Computational notebook: redesigning a minibinder for a SecC motif-containing protein

The target is a SecC motif-containing protein from Colwelliaceae; the sequence shown may be only one domain of it.

Target sequence: MLCPCGSKQTYPLCCAKYIEKFAENKSMLPELPEHLMRSRFTAYALNDAPYIFATYAKESQSQHSLQDISEWSSQCKWLELTVHDASIIEIDKQEIHSVEFSAFYIHNDTVNVMREKSRFIKEIDNNNQLAWRYLDGDILQNDVIKQIKRNETCPCNNYFNKQNKKAKKYKHCCGN

Starting binder sequence: MERTLISFSRDVRAAMRRFAGAGDRPALRRALRRIYRRYRRRLPRSLASALHQAEDNPYLIFF

Co-folded model of the target and the binder:
């Protein structure tokens, strides 16, 4: 299976390294915040709320709940991630790493795009190792691209994360 | 438009920090409604609509 994050690597060679190590209570520090961001998108696609929650920076975790994350991620079909930019800026003598991305998803019979410039920091994890964590972000776009008709060819076939090898109607694919 | 989106994002984050963590959904809903009224004429129409819907689901706006 290709990794849902759009890296064009297989899942075991890509995001599984981070998601599976977390499930085993082991540390794996990605080289870049982009790797964390890709793994979070993959976790949304896999409905892995514990991973999504745990990868928030600790100061941000109180703003989120496992149940809300699980409900949101499961209500969506996650179609594609596009990474536009990654940058480092210094604020108050701290390095803030940013990743700008677009996420495409189906929710409530619509194809949607969310574009965000997200900020990342390093924190000490439960194994006393440095780990990238998602801090917060700025919304740059949140649009409904189209309304999906039940009998049209499923829109997932126009995106990286296709649900079926052969194209199916929406009602028998992402709309099931 | 970028300055407006940054201000908008900051206001939503502040509401989330203040009310979502405390589990005070009515207060969060009221705060998001005030943000909607403040920004609805200054944001792209789809984003303003998403904010209005986000009163019960803030993840419609943030990743």
């Amino acid at each position: 299976m290709l990794c849902p994050c759009g890296s064009k690597q297989t899942y075991p060679l890509c995001c599984a390294k981070y998601i599976e190590k977390f499930a085993e209570n082991k540390s794996m520090l990605p080289e870049l915040p982009e790797h964390l961001m890709r793994s979070r998108f993959t976790a949304y696609a896999l409905n892995d709320a514990p991973y999504i929650f745990a990868t928030y920076a600790k100061e941000s975790q109180s703003q989120h709940s496992l149940q809300d994350i699980s409900e949101w991620s499961s209500q969506c079909k996650w179609l594609e991630l596009t990474v536009h930019d990654a940058s480092i800026i210094e604020i108050d003598k701290q390095e803030i790493h940013s990743v700008e991305f677009s996420a495409f998803y189906i929710h409530n019979d619509t194809v949607n795009v969310m574009r965000e410039k997200s900020r990342f920091i390093k924190e000490i994890d439960n194994n006393n190792q440095l780990a990238w964590r998602y801090l917060d972000g700025d919304i740059l776009q949140n649009d409904v691209i189209k309304q999906i008709k039940r009998n049209e060819t499923c829109p997932c076939n126009n995106y990286f994360n296709k649900q079926n090898k052969k194209a199916k109607k929406y009602k028998h694919c992402c709309g099931n | 438009m970028e300055r407006t989106l940054i201000s908008f994002s900051r206001d939503v984050r502040a509401a989330m920090r203040r009310f979502a963590g405390a589990g005070d959904r009515p207060a969060l809903r009221r705060a998001l409604r005030r943000i909607y009224r403040r920004y609805r004429r200054r944001l792209p129409r789809s984003l303003a609509s998403a904010l209005h819907q986000a009163e019960d689901n803030p993840y419609l706006i943030f990743f």

Every complex described here is a computed model, and every effect on binding is judged from those models and the scores of their interfaces, not from a laboratory measurement.

1. Round 1 makes two changes to the starting binder, Ser9→Thr + Ser49→Asn. Together they are expected to reduce affinity, so the baseline stays as it is. In the baseline, the binder's Ser9, on helix 1, packs against the target's Asp138 and its side chain hydrogen-bonds to the backbone of the target's Ile139. Ser49, on helix 3, has no steady contact. The new model does not settle on a reliable placement, so the fate of these contacts is unclear. Threonine's extra methyl group may crowd a spot that suits serine, though the pair does not isolate it.

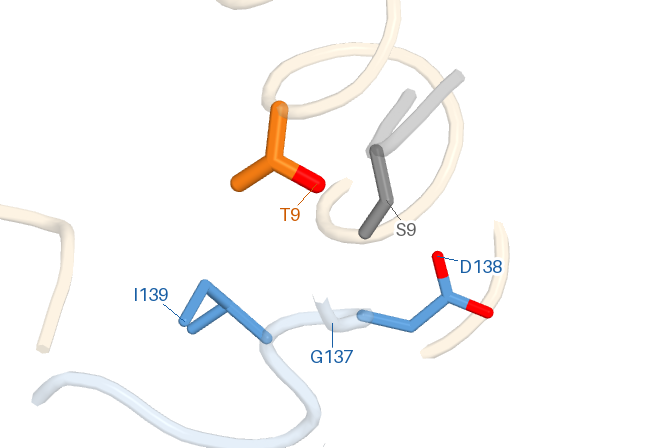
Close-up of Ser9→Thr near the target's Gly137, Asp138 and Ile139, with the old side chain in gray, the new one in orange and the target's residues in blue. Dashes in these pictures mark polar contacts in a single prediction; some don't hold up in repeat predictions, and the text doesn't count them.

2. Round 2 tries Ser49→Asn + Tyr59→Gln. The pair is predicted to be advantageous and becomes the new baseline. Position 59 lies in the binder's C-terminal loop, where Tyr59 hydrogen-bonds to the target's His64 and packs on His64, Asp68, Ile69 and Trp72. Gln59 still packs on the last three and hydrogen-bonds to the target's Tyr44, Tyr56 and His64. Nearby, the binder's Asn57 now reaches Asp68. Asn49 makes no steady contact. A plausible reason is that glutamine's polar end suits this mixed surface, but the two changes are not separated.

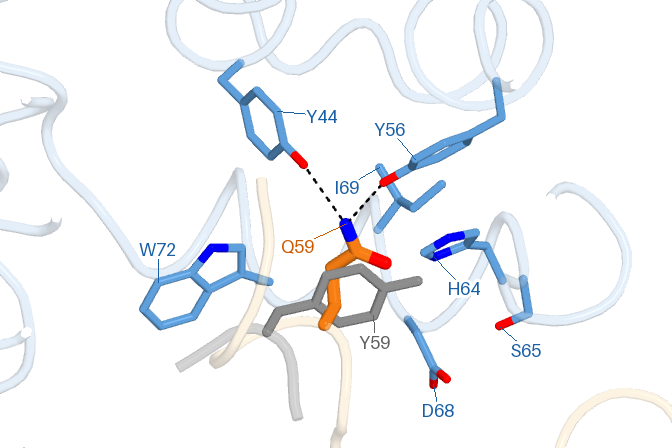
Close-up of Tyr59→Gln, with the target's Tyr44, Tyr56, His64, Ser65, Asp68, Ile69 and Trp72.

3. Round 3 applies Ser46→Ala + Gln59→Phe. Predicted binding is weaker, and the baseline is kept. On helix 3, Ser46 hydrogen-bonds to the target's Asp143 and to the backbone of Asn142; Ala46 only packs, on Asp143 and Val144. Phe59 packs on Tyr56, His64, Asp68, Ile69 and Trp72 but gives up the hydrogen bonds of Gln59. Both new side chains are nonpolar, so lost polar contacts probably matter here, in a share that cannot be divided between them.

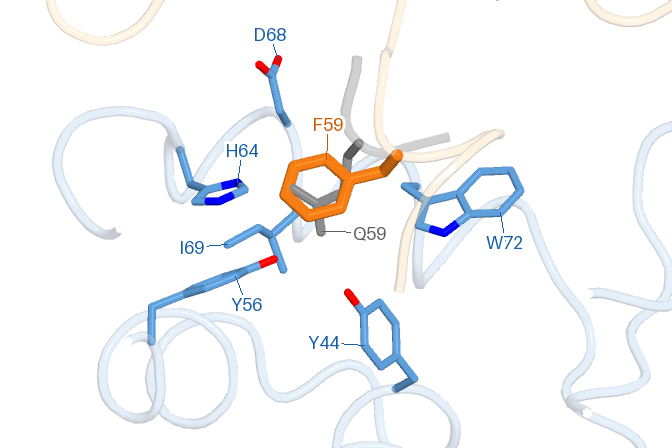
Close-up of Gln59→Phe, with the target's Tyr44, Tyr56, His64, Asp68, Ile69 and Trp72.

4. Round 4 brings in Pro58→Met + Phe63→Trp. The combination is predicted to be severely damaging, and the baseline stands. Phe63, the binder's last residue, packs among the target's Arg40, Phe41, Tyr44, Phe101 and Met114, while its backbone hydrogen-bonds to Arg40, Tyr44, Tyr56 and Glu116. Pro58 only grazes Asp68. No trustworthy pose emerges for the variant. Tryptophan is larger than phenylalanine and may not fit the same site, but Met58 could also contribute.

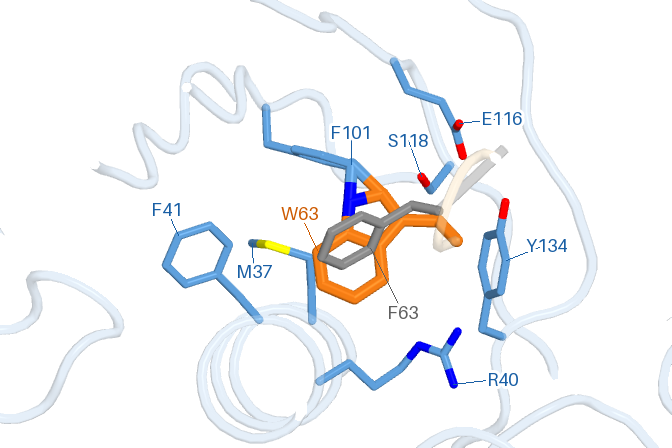
Close-up of Phe63→Trp, with the target's Met37, Arg40, Phe41, Phe101, Glu116, Ser118 and Tyr134.

5. Round 5 combines Leu47→Gln + Phe63→Met. The pair is predicted to be tolerated, with affinity about level, and the baseline does not change. On helix 3, Leu47 packs on the target's Asn142, whereas Gln47 packs on Asp143. Met63 still packs on Phe41, Tyr44, Phe101 and Met114, adding Trp78 and Ala103, though its backbone keeps hydrogen bonds only to Arg40 and Glu116. Methionine is also sizeable and nonpolar, which may be why this greasy site accepts it in this pairing.

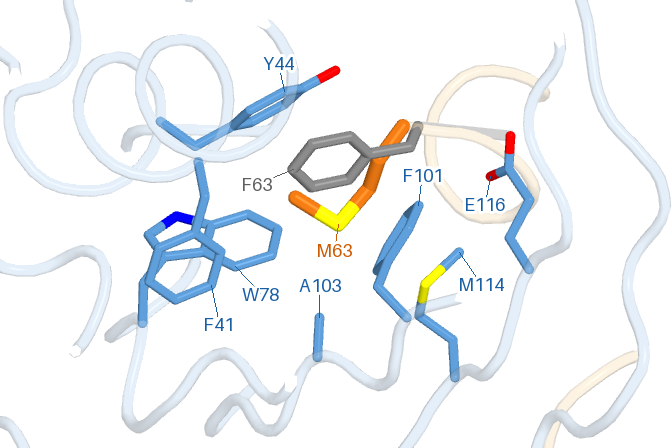
Close-up of Phe63→Met, with the target's Phe41, Tyr44, Trp78, Phe101, Ala103, Met114 and Glu116.

6. Round 6 pairs Ala14→Glu + Leu60→Ala. It is expected to enhance affinity, and both changes enter the baseline. Position 14, on helix 1, has no steady contact before or after. In the C-terminal loop, Leu60 and Ala60 alike pack on the target's Trp72. The contacts at the changed positions therefore do not explain the gain, and neither change can claim it.

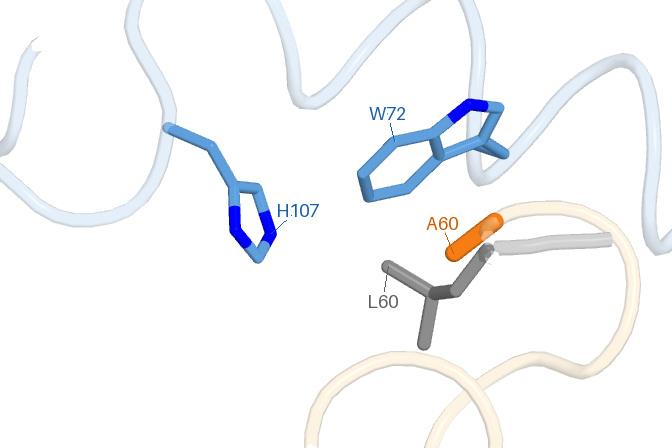
Close-up of Leu60→Ala, with the target's Trp72 and His107.

7. Round 7 tests Arg13→Glu + Phe62→Tyr. Predicted binding is far weaker, so the baseline is retained. Arg13, on helix 1, forms salt bridges with the target's Asp136 and Asp138 and hydrogen-bonds to the backbone of Gly137, despite the like charge of Arg119 close by. Phe62, in the end loop, packs on Gly137 and Ile139. The variant has no dependable pose. A likely contributor is charge: glutamate would face those aspartates with the same negative sign.

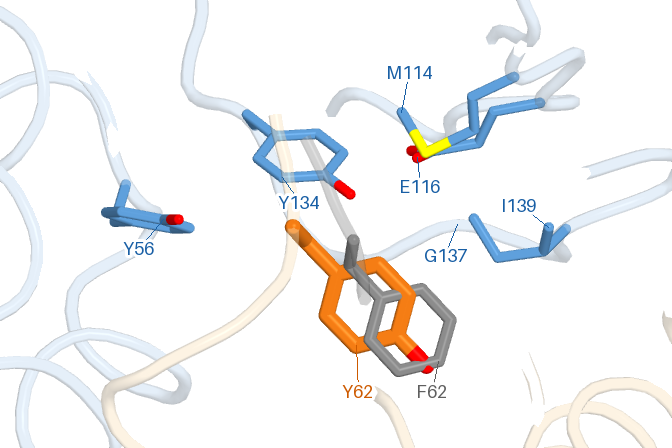
Close-up of Phe62→Tyr, with the target's Tyr56, Met114, Glu116, Tyr134, Gly137 and Ile139.

8. Round 8 introduces Asn49→Phe + Phe63→Pro. This is predicted to be highly damaging, and the baseline remains. Asn49 now hydrogen-bonds to the target's Asn112 and Asn142, a role phenylalanine's side chain cannot fill. Phe63 packs on Met37, Arg40, Phe41, Tyr44, Trp78, Phe101 and Met114. The model gives no secure placement for the variant. Proline lacks the aromatic ring that fills this site, a probable handicap, but the round does not say which change costs more.

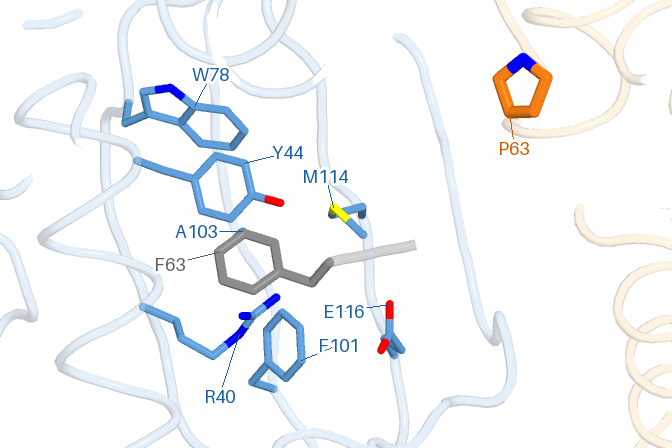
Close-up of Phe63→Pro, the variant laid onto the earlier design's pose, with the target's Arg40, Tyr44, Trp78, Phe101, Ala103, Met114 and Glu116.

9. Round 9 makes the changes Gln59→Met + Phe63→Leu. The pair is expected to reduce affinity sharply, and the baseline holds. Met59 packs on the target's His64, Asp68, Ile69 and Trp72 but loses the hydrogen bonds of Gln59 to Tyr44, Tyr56 and His64. Leu63 keeps Tyr44, Trp78, Phe101 and Met114 but no longer packs on Met37, Arg40 or Phe41. The smaller, non-aromatic leucine may fill the site less well, alongside the polar loss at position 59.

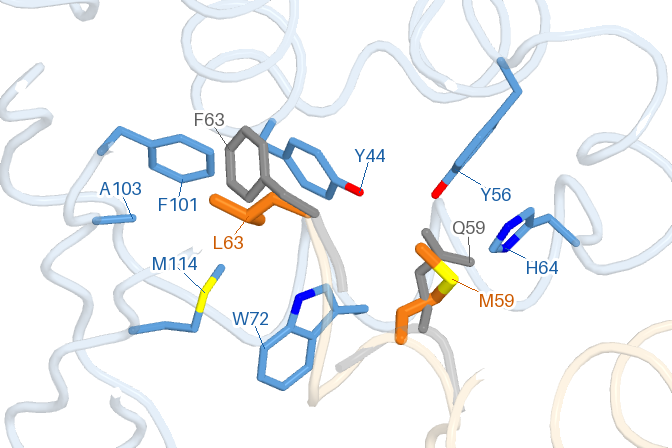
Close-up of Gln59→Met and Phe63→Leu, with the target's Tyr44, Tyr56, His64, Trp72, Phe101, Ala103 and Met114.

10. Round 10 examines Leu47→Gln + Phe63→Tyr. It is predicted to be strongly damaging, leaving the baseline in place. Leu47 now packs on the target's Ile139, and Phe63 sits in its largely nonpolar surroundings. Neither new residue has a reliable modelled position. Tyrosine adds a polar hydroxyl to the ring, which may be unwelcome there. Gln47 was tolerated beside Met63 in round 5, so suspicion leans toward Tyr63 without settling on it.

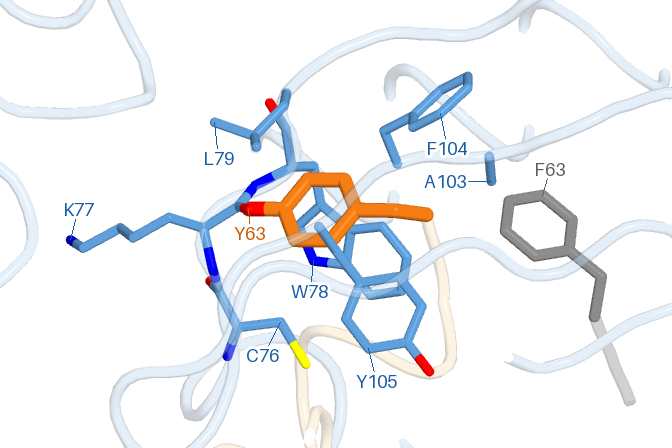
Close-up of Phe63→Tyr, the variant laid onto the earlier design's pose, with the target's Cys76, Lys77, Trp78, Leu79, Ala103, Phe104 and Tyr105.

11. Round 11 substitutes Gln53→Arg + Pro58→Tyr. Predicted binding falls steeply, and the baseline is unchanged. Gln53, on helix 3, hydrogen-bonds to the target's Tyr105; Pro58, in the loop, has only a marginal contact with Asp68. With no credible pose for the variant, the contacts cannot show what fails. Both replacements are bulkier than the originals, so crowding is one possibility.

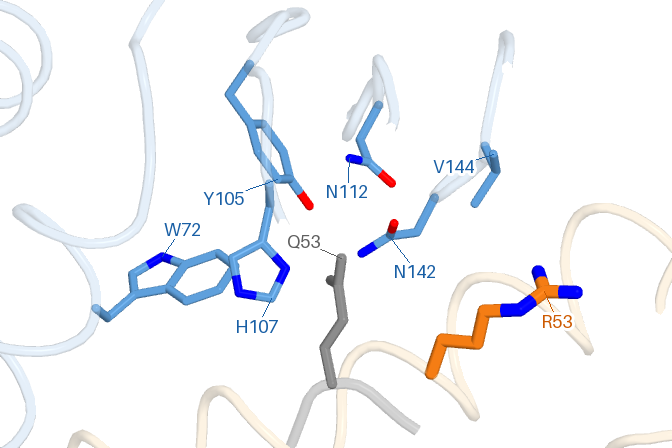
Close-up of Gln53→Arg, the variant laid onto the earlier design's pose, with the target's Trp72, Tyr105, His107, Asn112, Asn142 and Val144.

12. Round 12 joins Asn49→Lys + Phe63→Pro. The outcome is again a large predicted loss of affinity, and the baseline persists. Asn49's hydrogen bonds to the target's Asn112 and Asn142 and Phe63's broad aromatic packing are the contacts at stake, and the variant's placement is too uncertain to trace them. Proline at 63 has now fared badly beside two different partners, which fits the idea that this site needs a larger nonpolar side chain.

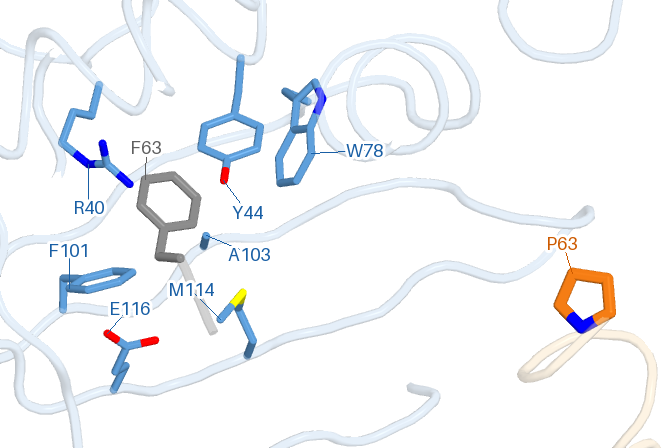
Close-up of Phe63→Pro, the variant laid onto the earlier design's pose, with the target's Arg40, Tyr44, Trp78, Phe101, Ala103, Met114 and Glu116.

13. Round 13 sets Arg17→Pro + Ala60→Gly. The two are predicted to be very damaging together, and the baseline stays. Position 17, on helix 1, packs on the target's Gln63 with either residue. Gly60 has only a faint contact with Trp72, where Ala60 packs properly, and the binder's Phe62 loses its packing on Gly137. Proline commonly disrupts helices, so strain in helix 1 may add to the weaker loop contact.

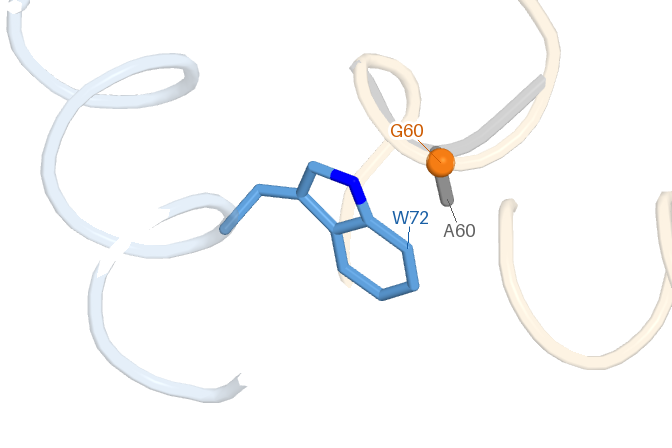
Close-up of Ala60→Gly, with the target's Trp72.

14. Round 14 takes Ser9→Thr + Asn49→Glu. Affinity is expected to drop greatly, so the baseline is not replaced. Thr9 packs on the target's Ile139 but loses Ser9's packing on Asp138 and its hydrogen bond to the backbone of Ile139. Glu49 loses the hydrogen bonds to Asn112 and Asn142. Elsewhere, the binder's Arg13 gives up its salt bridge with Asp136. The lost polar contacts offer a reasonable explanation, shared between the two positions.

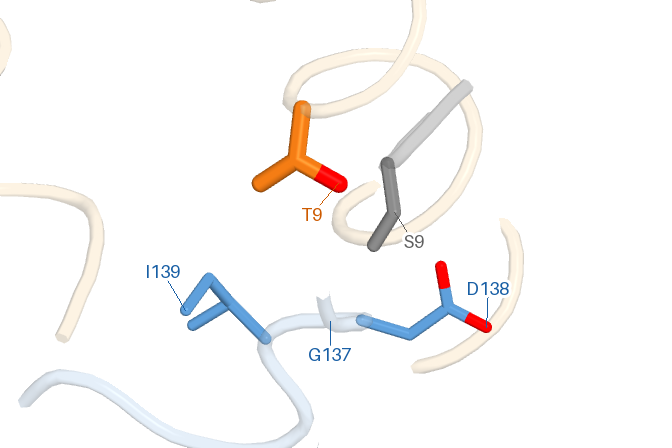
Close-up of Ser9→Thr, with the target's Gly137, Asp138 and Ile139.

15. Round 15 explores Gln59→Asn + Phe62→Tyr. Predicted binding is weaker, and the baseline carries on. Asn59 retains hydrogen bonds to the target's Tyr56 and His64 and packing on Asp68, Ile69 and Trp72, but not the hydrogen bond to Tyr44. Tyr62 packs on Ile139 and drops Gly137. Asparagine is shorter than glutamine, which may limit its reach, while the change at 62 may also cost something.

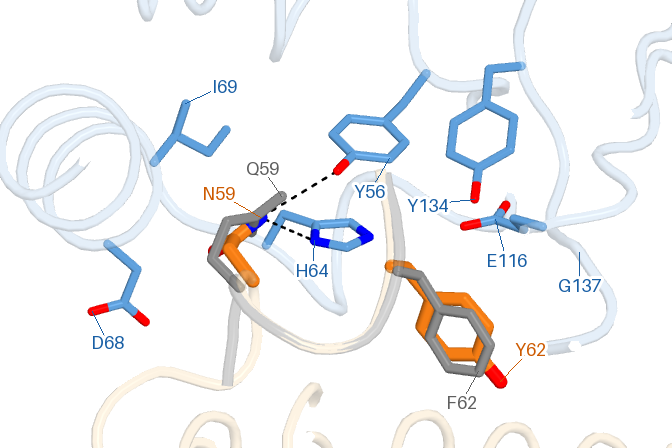
Close-up of Gln59→Asn and Phe62→Tyr, with the target's Tyr56, His64, Asp68, Ile69, Glu116, Tyr134 and Gly137.

16. Round 16 installs Leu51→Ile + Gln59→Tyr. The pair is expected to reduce affinity, and the baseline is kept. Position 51, on helix 3, has no steady target contact either way. Tyr59 hydrogen-bonds to the target's His64 and to the backbone of Ser65, and packs on His64, Asp68, Ile69 and Trp72; the binder's Arg25 also gains a salt bridge with Glu71. These look like good contacts, so they do not account for the decline.

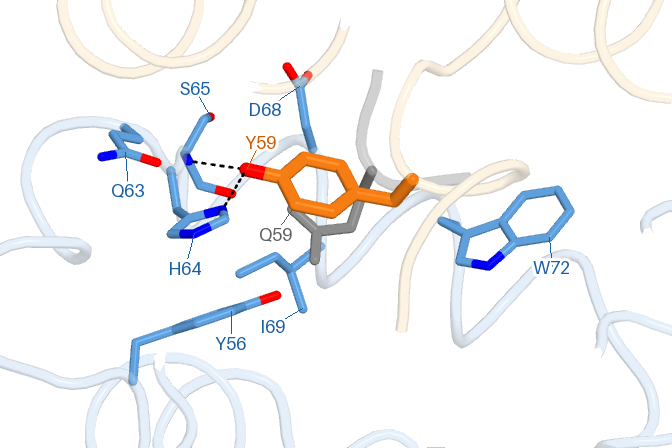
Close-up of Gln59→Tyr, with the target's Tyr56, Gln63, His64, Ser65, Asp68, Ile69 and Trp72.

17. Round 17 puts in Ser46→Asp + Gln59→Leu. This is predicted to be severely damaging, and the baseline survives. Ser46 hydrogen-bonds to and packs on the target's Asp143, while Gln59 holds its polar contacts with Tyr44, Tyr56 and His64. The variant yields no firm pose. Asp46 would bring a negative charge toward a negative target residue, and Leu59 cannot hydrogen-bond through its side chain; either could contribute.

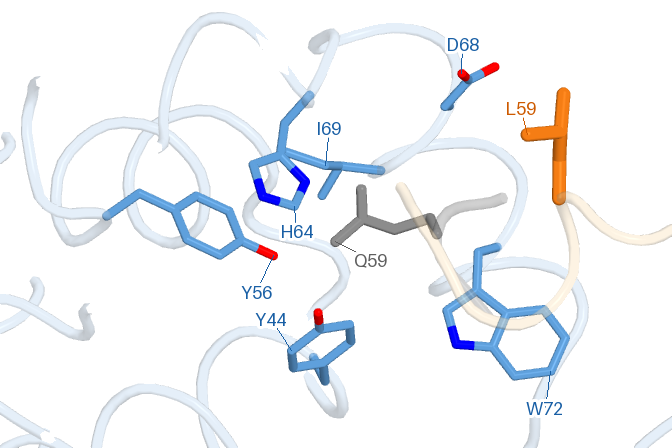
Close-up of Gln59→Leu, the variant laid onto the earlier design's pose, with the target's Tyr44, Tyr56, His64, Asp68, Ile69 and Trp72.

18. Round 18 evaluates Ala20→Gly + Arg42→Asn. Predicted binding is stronger, and both changes join the baseline. Position 20, in the loop after helix 1, makes only slight contact with the target before and after, and position 42, in another loop, makes none that is steady. Around them, the binder's Met16 packs on the target's Gln63, Gly21 forms a backbone-to-backbone hydrogen bond with Gln63, and Leu47 packs on Asn142. Glycine's flexibility may help the loop settle, though Asn42 is not ruled out as a contributor.

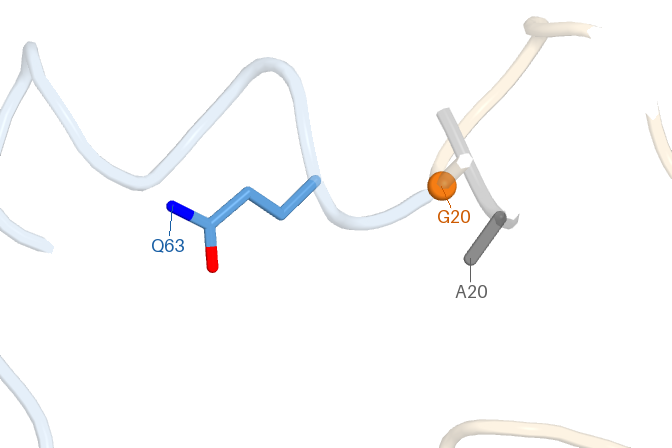
Close-up of Ala20→Gly, with the target's Gln63.

The best design is the round 18 baseline, carrying Ala14→Glu, Ala20→Gly, Arg42→Asn, Ser49→Asn, Tyr59→Gln and Leu60→Ala. Its predicted binding is far stronger than that of the starting binder.

Final binder sequence: MERTLISFSRDVREAMRRFGGAGDRPALRRALRRIYRRYRRNLPRSLANALHQAEDNPQAIFF

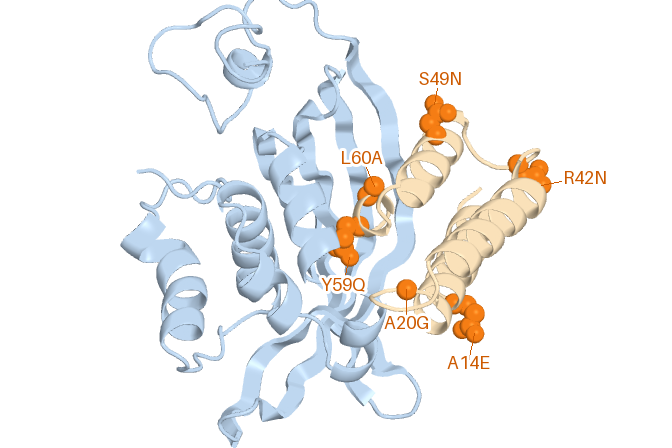
The whole final complex, with the target in pale blue, the binder in pale orange and the side chains that differ from the start shown as orange spheres.

What this target wants, as far as the predictions go, is a nonpolar anchor surrounded by well-placed polar contacts. At position 63 they favor phenylalanine, which packs among the target's Phe41, Tyr44, Trp78, Phe101 and Met114. Methionine is tolerated in one pairing; tryptophan, tyrosine, leucine and proline all appear in much weaker pairs. At 59 they favor glutamine, whose side chain combines packing on Ile69 and Trp72 with hydrogen bonds to Tyr56 and His64. Every alternative tried there does worse, always with a partner change.

On helix 1, arginine at 13 suits the target's Asp136 and Asp138, and a negative charge there is best avoided. Serine at 9 looks preferable to threonine. On helix 3, serine at 46 suits Asp143 better than alanine or aspartate appears to, and asparagine at 49 is safer than phenylalanine, lysine or glutamate. At 60, a small alanine is enough against Trp72, while glycine seems to give too little. These lessons come from paired changes, so they are leanings to test one at a time, not settled rules.